Biochemist: The surface this nanobody covers combines strands, helices and loops of its target, an AraC family transcriptional regulator from Aquitalea.

The target sequence is: MIFLRTPLLELAGIQATAAGFPKHTHDEYVISANLGGLEEVWLDGRRFEVRPDMLTVYAPGAVQASRSLSGEDWQCLSLYVAPAAFPSYFDCPPPDLPSLLQRPDLAAALRQLAVQDASLREEAIIALLARLPRQGAAAANSASHRGSVLLQRVQQQLLDDLSQPLTLDALAQQAGITPAHLVRSFHQACGLPPLAWQMQQRMAEARRRLRAGEAIIAVALATGFADQAHFSKAFSRFCGMTPGRYRQINF

The starting nanobody, numbered sequentially along its chain, is: QVQLQESGGGLVQAGGSLRLSCAASGTITSDDSMGWYRQAPGKERELVAGIGSIGFTLYADSVKGRFTISRDNAKNTVYLQMNSLKPEDTAVYYCAVSKEGGNFGVGDVDYWGQGTQVTVSS

Co-folded model of the target and the binder:
């Protein structure tokens, strides 16, 4: 079951039989969280027991195998990350990552990606990848006064055209920073990642236009939705009622 | 064009069980995702359990091990077996269908049921 597929990323729900997976390799990093059960993983001559509160990381080309220790089938969420994602998002070479993380918070964050709005998954994945412990120095940040001015420029760019979705790559390129730097810095300054923040602004504008009596389809298009059905779903999630009901309320 | 009809809600004592059913009519395939969502007063609607195209299931952490989602594709019906019920499970439970499989986000739901009240007394 595929939740996201881009040139750099794939998020998949995987059904595994109790026999598990024979020895194999991937060209990507594979970052997984089990939804239940107890898995035994063989990785480069070592064996680990893996519980649902753990995150496993398989480096590109690592030989891996697994099976169920409980004798039952299990499910996992697996995030496949192309090595090129790291220079593209973080401006760094593909890192060394620990193979097993006892991090209930990261395992939960990975599982949360499956219920994230599809348009917001990429930035949520970048935020997750930034939280993985790396072998080596953390990225130094000169988040001084210059960072504040840069983020104000990105905010204005997101506000200038609510009808046209911007990509993280386009925003980061125009700001002269990496997508990962943009997501982290914007989240620290504004409390949300850039596209999630823009979605809040799109909903605020939608509410304003609906209060002004505009047609629902016109509001949908003005706030960057392909059609009324997609707009109505988003509006109902963020505002707790349909656009039609909202427009009928006297304010 | 999908209609969803929920049943099986009601009042139950803490530690008790309920089984929710949702019959879907209209254009539904085995590639569509189905699920149960809930909304308590003053809270956002949240996924309780989802079932995808390959039988992939996803549960909220708060219900894992207590609730079981299942689907009968021949009847276009999704079930939620709720065991060991707690007062915090009190909510309106909504059946949902997402036509573009693989998406369990509330914003990705295409069709909602009218909801059924579940009340768990202490």
């Amino acid at each position: 079951m595929i939740f996201l597929r881009t040139p750099l990323l794939e998020l998949a729900g995987i059904q595994a039989t109790a026999a598990g997976f024979p020895k194999h390799t991937h060209d990507e990093y594979v970052i997984s969280a089990n939804l239940g059960g107890l898995e035994e993983v063989w990785l480069d001559g070592r064996r680990f027991e893996v519980r649902p509160d753990m995150l496993t990381v398989y480096a590109p080309g690592a030989v891996q195998a697994s099976r169920s220790l409980s004798g039952e089938d299990w499910q996992c969420l697996s995030l496949y990350v192309a090595p090129a994602a790291f220079p593209s998002y973080f401006d760094c070479p593909p890192p060394d990552l620990p193979s097993l993380l006892q991090r209930p918070d990261l395992a939960a964050a990975l599982r949360q990606l499956a219920v994230q709005d599809a348009s917001l998954r990429e930035e949520a994945i970048i935020a997750l990848l930034a939280r993985l412990p790396r072998q080596g120095a953390a990225a130094a940040n000169s988040a001084s006064h210059r960072g504040s001015v840069l983020l104000q420029r990105v905010q204005q760019q997101l506000l200038d055209d609510l009808s046209q979705p911007l990509t993280l790559d386009a925003l980061a390129q125009q700001a002269g920073i990496t997508p990962a730097h943009l997501v982290r810095s914007f989240h620290q300054a504004c409390g949300l990642p850039p596209l999630a923040w823009q979605m809040q602004q799109r909903m605020a504008e939608a509410r304003r236009r609906l209060r002004a009596g505009e047609a629902i389809i016109a509001v949908a298009l003005a706030t960057g939705f392909a059609d009324q059905a997609h707009f109505s779903k988003a509006f109902s999630r963020f505002c707790g009622m349909t656009p039609g009901r909202y427009r009928q309320i006297n304010f | 064009q999908v209609q969803l009809q929920e049943s099986g809600g009601g009042l139950v004592q803490a530690g008790g069980s309920l089984r929710l059913s949702c019959a879907a009519s209209g254009t539904i395939t085995s590639d569509d995702s189905m699920g149960w969502y809930r909304q308590a007063p003053g809270k956002e609607r949240e996924l309780v359990a989802g079932i995808g195209s390959i039988g992939f299931t996803l549960y909220a952490d708060s219900v894992k091990g207590r609730f079981t989602i299942s689907r009968d594709n021949a009847k276009n019906t999704v079930y939620l077996q709720m065991n060991s019920l707690k007062p915090e499970d009190t909510a309106v439970y909504y059946c949902a269908v997402s036509k573009e499989g693989g998406n369990f986000g509330v914003g990705d739901v295409d069709y909602w049921g009218q909801g059924t009240q579940v009340t768990v007394s202490s």

How do they meet?

Structural biologist: All structures and outcomes here are computed predictions, not laboratory measurements. The binder's Phe56, in CDR2, lies against a largely nonpolar patch that includes target Met1, Phe3, Ile14, Leu35 and Leu77. CDR3 reaches both that patch and target Arg121, Lys233 and Arg237.

Biochemist: What does leucine 58 to methionine do in CDR2?

Structural biologist: It is predicted to be tolerated, with no clear change, so we keep the starting design. Leucine touches target Leu35, whereas methionine reaches Leu77 and Ala114, apparently trading one nonpolar contact for a comparable set.

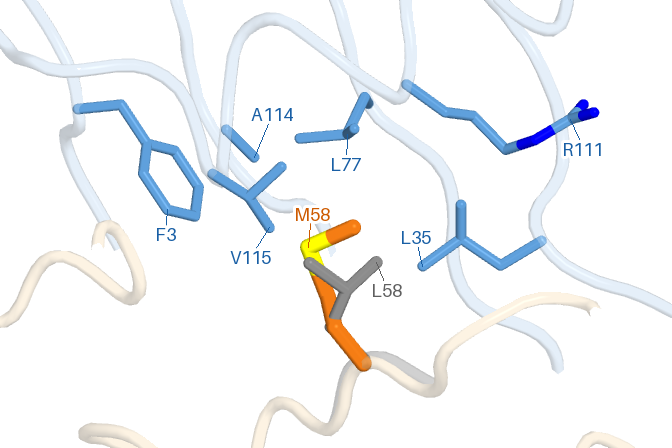
Leucine 58 to methionine near target Leu35, Leu77 and Ala114, with the old side chain gray, the new one orange and target residues blue. These views use one predicted model apiece and draw its polar contacts as dashes; the text goes by what most predictions agree on, which may be fewer bonds.

Biochemist: And glycine 102 to tryptophan, in CDR3?

Structural biologist: Predicted affinity is far lower. The glycine only grazes target Met1, Ile2 and Phe3, and the mutant has no reliable placement. The large ring may not fit this loop's shape.

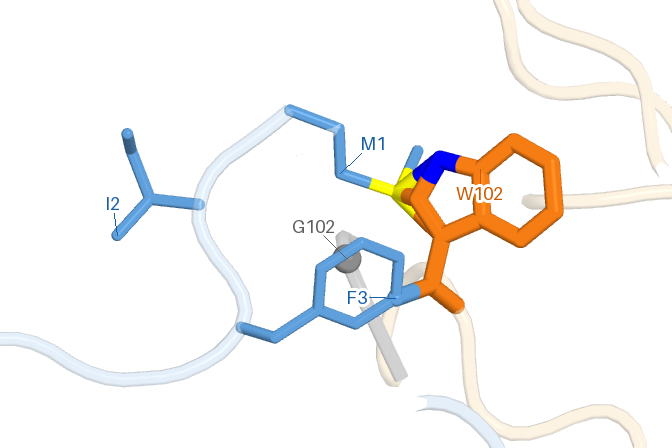
Glycine 102 to tryptophan beside target Met1, Ile2 and Phe3.

Biochemist: What about phenylalanine 104 to valine, in the same loop?

Structural biologist: That is a large predicted loss. The ring rests on target Met1 and Phe3, and without it no convincing complex forms. Valine is hydrophobic too, but probably too short to cover them.

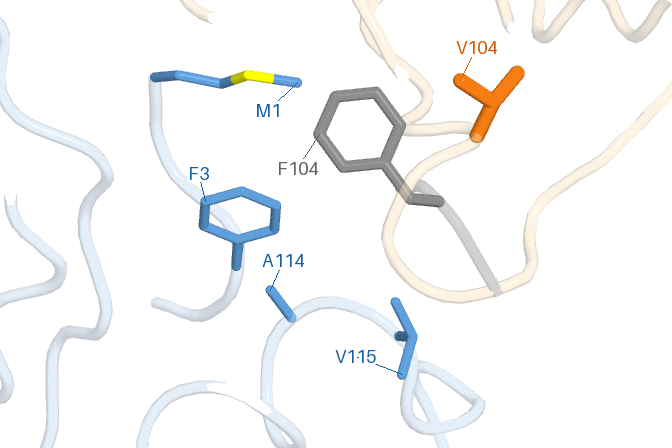
Phenylalanine 104 to valine, overlaid on the earlier pose, near target Met1 and Phe3.

Biochemist: Suppose CDR2 takes isoleucine 54 to phenylalanine and leucine 58 to proline.

Structural biologist: The mutant ranks far lower, with an uncertain pose. Ile54 originally skims target Met1, Gly13 and Gln15, while Leu58 meets Leu35. The ring could crowd the interface or proline could distort the backbone; we cannot separate them.

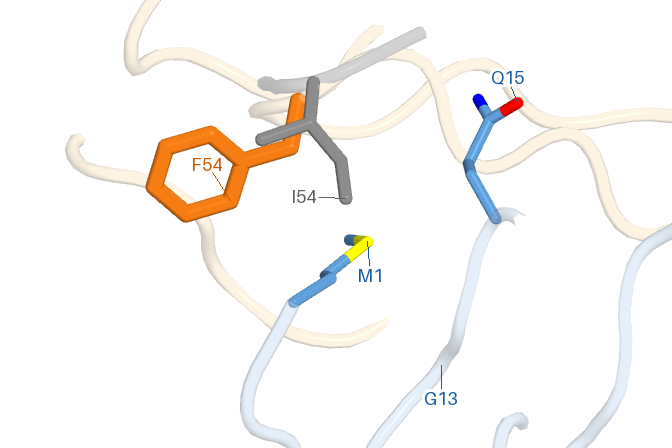
Isoleucine 54 to phenylalanine, overlaid on the earlier pose, near target Met1, Gly13 and Gln15.

Biochemist: How about phenylalanine 56 to leucine with glycine 101 to leucine?

Structural biologist: Together they are predicted to weaken binding greatly, leaving no dependable pose. Leucine may cover less of the nonpolar patch than Phe56 does. It also adds bulk where CDR3's Gly101 brushes target Met1 and Ile2, so either mutation could be responsible.

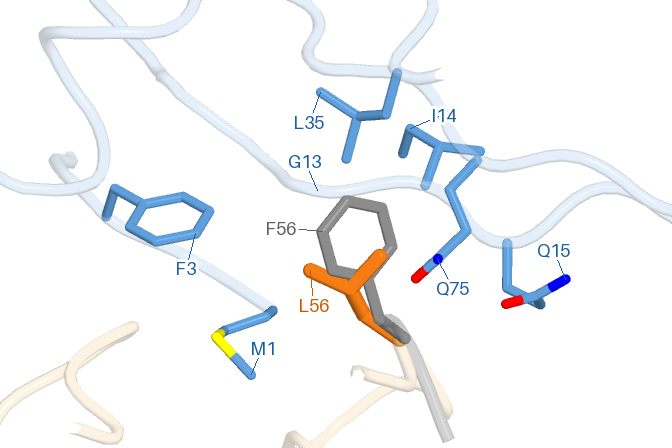
Phenylalanine 56 to leucine near target Met1, Phe3, Ile14 and Leu35.

Biochemist: What happens with phenylalanine 104 to tryptophan?

Structural biologist: It is predicted to strengthen binding, and this mutant becomes the working design. Tryptophan lies on the same target residues, Met1 and Phe3. Given the valine result, a broader aromatic face probably covers them better.

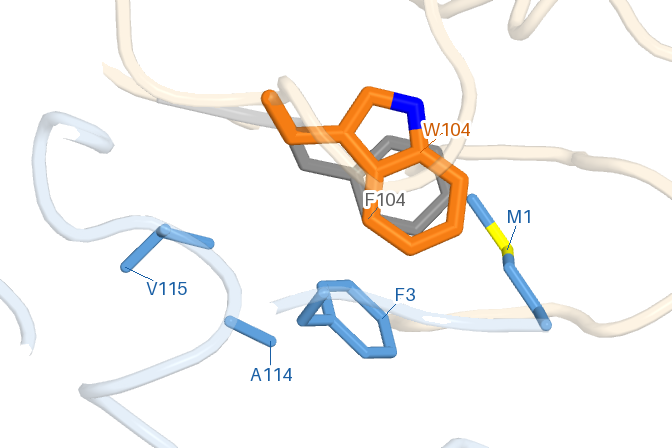
Phenylalanine 104 to tryptophan beside target Met1 and Phe3.

Biochemist: On that background, what does glycine 102 to valine do?

Structural biologist: It is predicted to be very damaging. In the working design, the Gly102 backbone hydrogen-bonds to target Arg121, but the mutant cannot be placed reliably. With its present neighbors, a branched residue may strain the loop.

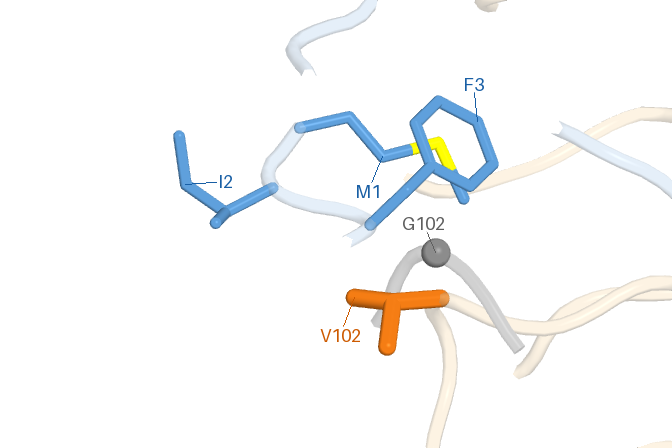
Glycine 102 to valine near target Met1, Ile2 and Phe3.

Biochemist: Further along CDR3, what of valine 106 to glutamine with glycine 107 to glutamine?

Structural biologist: The pair ranks much lower, without a trustworthy pose. Val106 leans on target Arg237, and Gly107 lightly touches Asp117. Losing a compact nonpolar side chain or a flexible glycine could each matter.

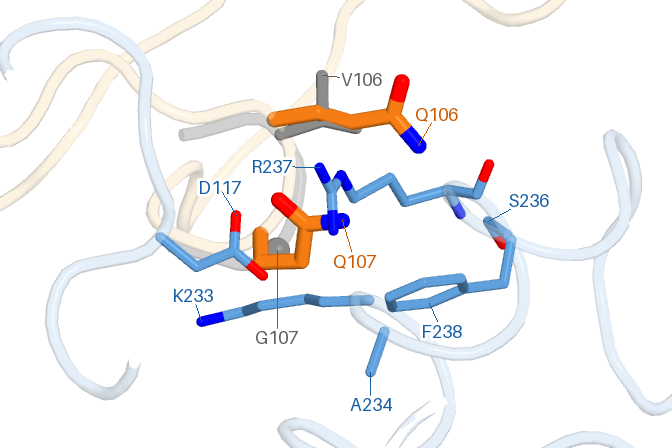
Valine 106 to glutamine and glycine 107 to glutamine, overlaid on the earlier pose, near target Asp117 and Arg237.

Biochemist: And glycine 102 to valine combined with asparagine 103 to glycine?

Structural biologist: That is a large predicted gain, giving a new working design. Val102 keeps the backbone hydrogen bond to target Arg121 and adds packing against Ala118. Position 103 makes only light contacts before and after, while binder Trp104 gains a backbone-to-backbone hydrogen bond with target Ala114.

Since the valine alone ranks far lower, Gly103 probably gives the loop freedom to accommodate it. No mutant shows what Gly103 does by itself.

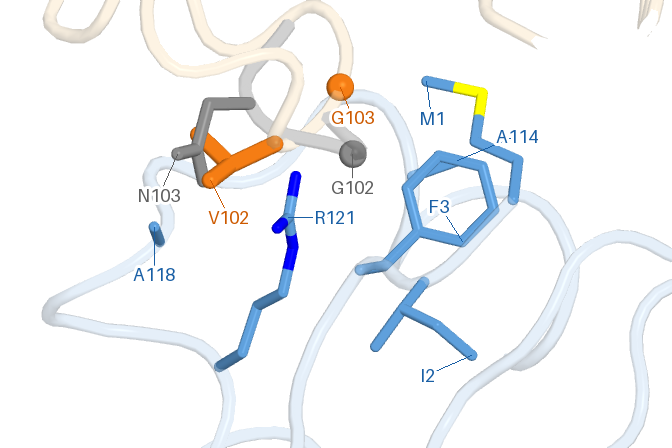
Glycine 102 to valine and asparagine 103 to glycine near target Ala114, Ala118 and Arg121.

Biochemist: What about aspartate 31 to serine, in CDR1, with glycine 103 to arginine?

Structural biologist: Predicted affinity is much lower, and the pose is unresolved. Asp31 has no consistent target contact, whereas Gly103 sits close to target Met1, Phe3, Ala114 and Arg121. Bulk and positive charge beside Arg121 are plausible causes, though the serine could contribute.

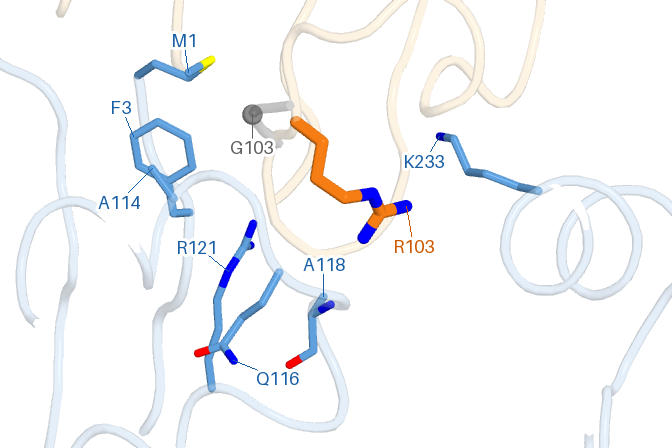
Glycine 103 to arginine near target Met1, Phe3, Ala114 and Arg121.

Biochemist: In CDR2, how does glycine 52 to isoleucine fare?

Structural biologist: It ranks lower. Glycine just brushes target Met1, while isoleucine presses against Met1 and Phe3, and binder Gly105 gains a backbone hydrogen bond with target Val115. However, binder Ile54, Phe56 and Val102 lose their packing on target Gln15, Met1 and Ala118, respectively. The added side chain seems to displace useful neighbors.

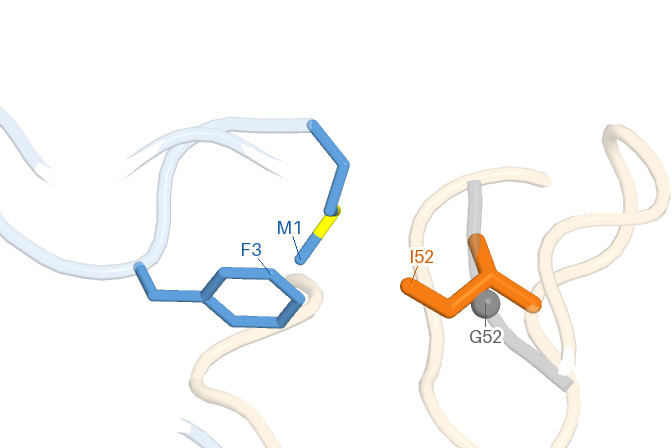
Glycine 52 to isoleucine beside target Met1 and Phe3.

Biochemist: And glycine 52 to tyrosine with valine 106 to tryptophan?

Structural biologist: The predicted loss is large, with no credible pose. Tyrosine may crowd target Met1, as isoleucine seems to. Tryptophan could also disturb Val106's packing on target Arg237 and its backbone hydrogen bond to Asp117, so the cause stays open.

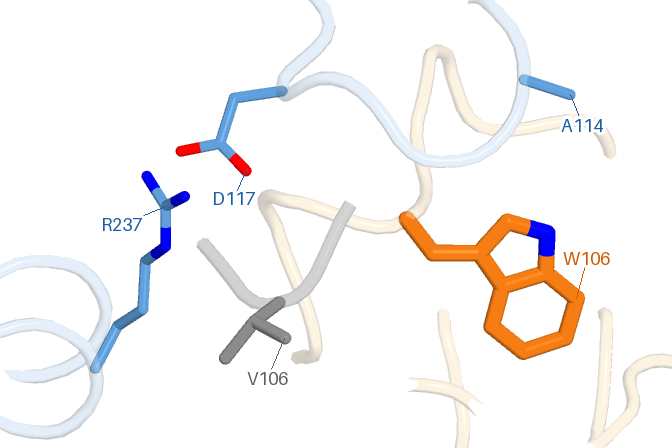
Valine 106 to tryptophan, overlaid on the earlier pose, near target Ala114, Asp117 and Arg237.

Biochemist: What does serine 33 to alanine do in CDR1?

Structural biologist: Predicted affinity is essentially unchanged, and the working design keeps serine. Either residue only grazes target Met1, so the hydroxyl seems dispensable. Binder Asp108 gains packing on target Asp117 and Ala118 and a salt bridge with Arg121, without an evident benefit.

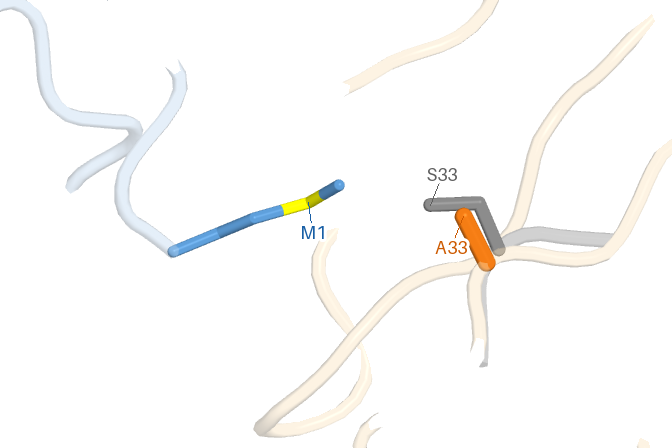
Serine 33 to alanine near target Met1.

Biochemist: How about glycine 103 to phenylalanine?

Structural biologist: It is predicted to weaken binding sharply, and the mutant finds no clear placement. Glycine lies near target Met1, Phe3, Ala114 and Arg121. Even an uncharged replacement is costly here, suggesting that the loop needs glycine's small size or backbone freedom.

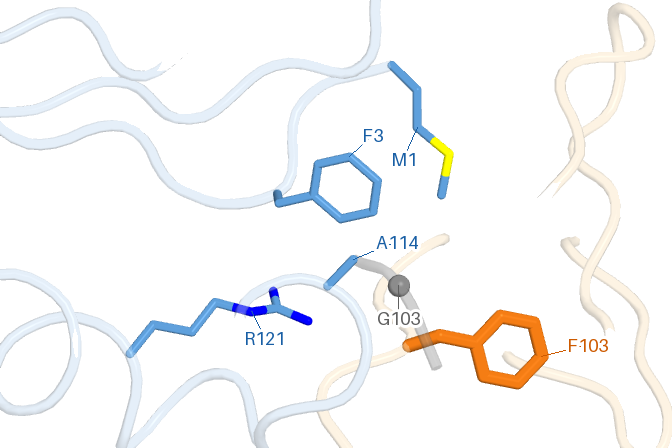
Glycine 103 to phenylalanine, overlaid on the earlier pose, near target Met1, Phe3, Ala114 and Arg121.

Biochemist: And glycine 101 to serine?

Structural biologist: That is predicted to be advantageous, and it joins the working design. Glycine skims target Met1 and Ile2, while serine skims Ala118. Binder Val102 shifts from Ala118 onto Met1 and Ile2, and binder Glu100 gains a hydrogen bond to target His230. The benefit probably comes from reseating the loop, since serine itself makes so little contact.

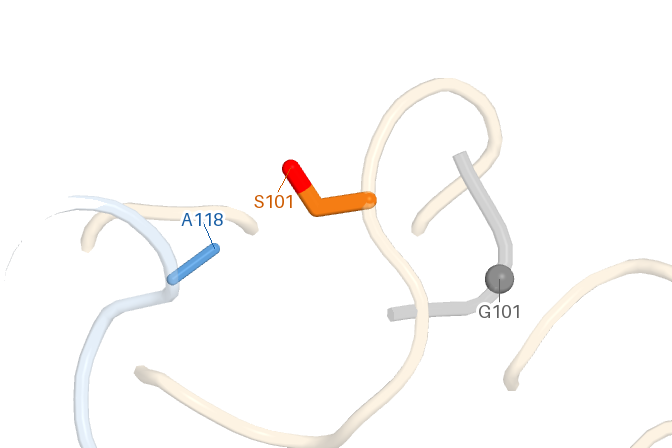
Glycine 101 to serine near target Ala118, with the old binder overlaid on the new pose.

Biochemist: What does glycine 107 to glutamine do on its own?

Structural biologist: It is a predicted loss, so glycine stays. Glutamine keeps the backbone hydrogen bond to target Asp117 and adds packing on Asp117, Met199 and Ala234, while binder Glu44 gains a salt bridge with target Arg237. But binder Glu100 loses its hydrogen bond to His230, Asp108 its packing on Asp117, and Asp110 its salt bridge with Lys233. Those losses seem to outweigh the additions.

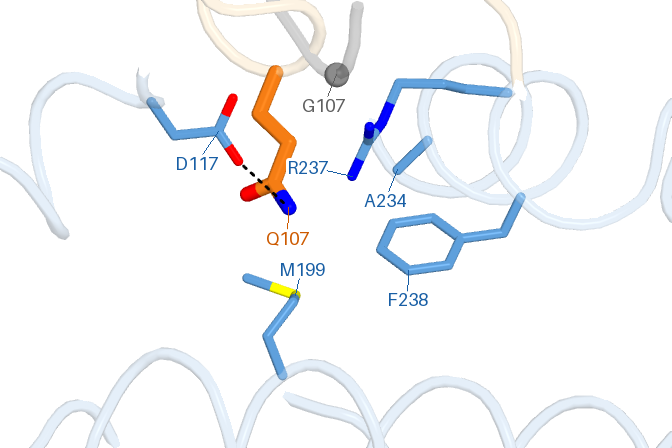
Glycine 107 to glutamine near target Asp117, Met199, Ala234 and Arg237.

Biochemist: Which design ranks highest overall?

Structural biologist: The one carrying glycine 101 to serine, glycine 102 to valine, asparagine 103 to glycine and phenylalanine 104 to tryptophan. It ranks far above the start, and its interface is predicted with confidence.

Its sequence is: QVQLQESGGGLVQAGGSLRLSCAASGTITSDDSMGWYRQAPGKERELVAGIGSIGFTLYADSVKGRFTISRDNAKNTVYLQMNSLKPEDTAVYYCAVSKESVGWGVGDVDYWGQGTQVTVSS

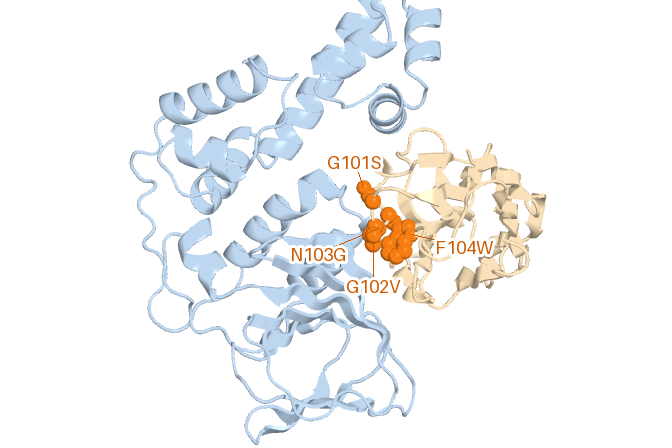
The final complex, with the target pale blue, the binder pale orange and side chains that differ from the start as orange spheres.

Biochemist: So what does this target want from a binder?

Structural biologist: The predictions favor nonpolar coverage of target Met1 and Phe3, supplied by a large aromatic at binder position 104, by Phe56, and by Val102 when Gly103 accompanies it. Phe56 has the broadest packing, though no mutant changes it alone. Position 101 favors a small serine, and position 58 accepts leucine or methionine.

Around that core, the binder's Thr57 hydrogen-bonds to target Gln75, Glu100 to His230, and the CDR3 backbone to Ala114, Asp117 and Arg121. Binder Val106 rests on target Arg237, and Asp110 pairs with Lys233.

The predictions disfavor shrinking position 104 to valine, putting tryptophan at 102, or replacing the glycines at 52, 103 and 107 with bulky residues. At 52 and 107, even side chains that add contacts cost others nearby and lower predicted affinity.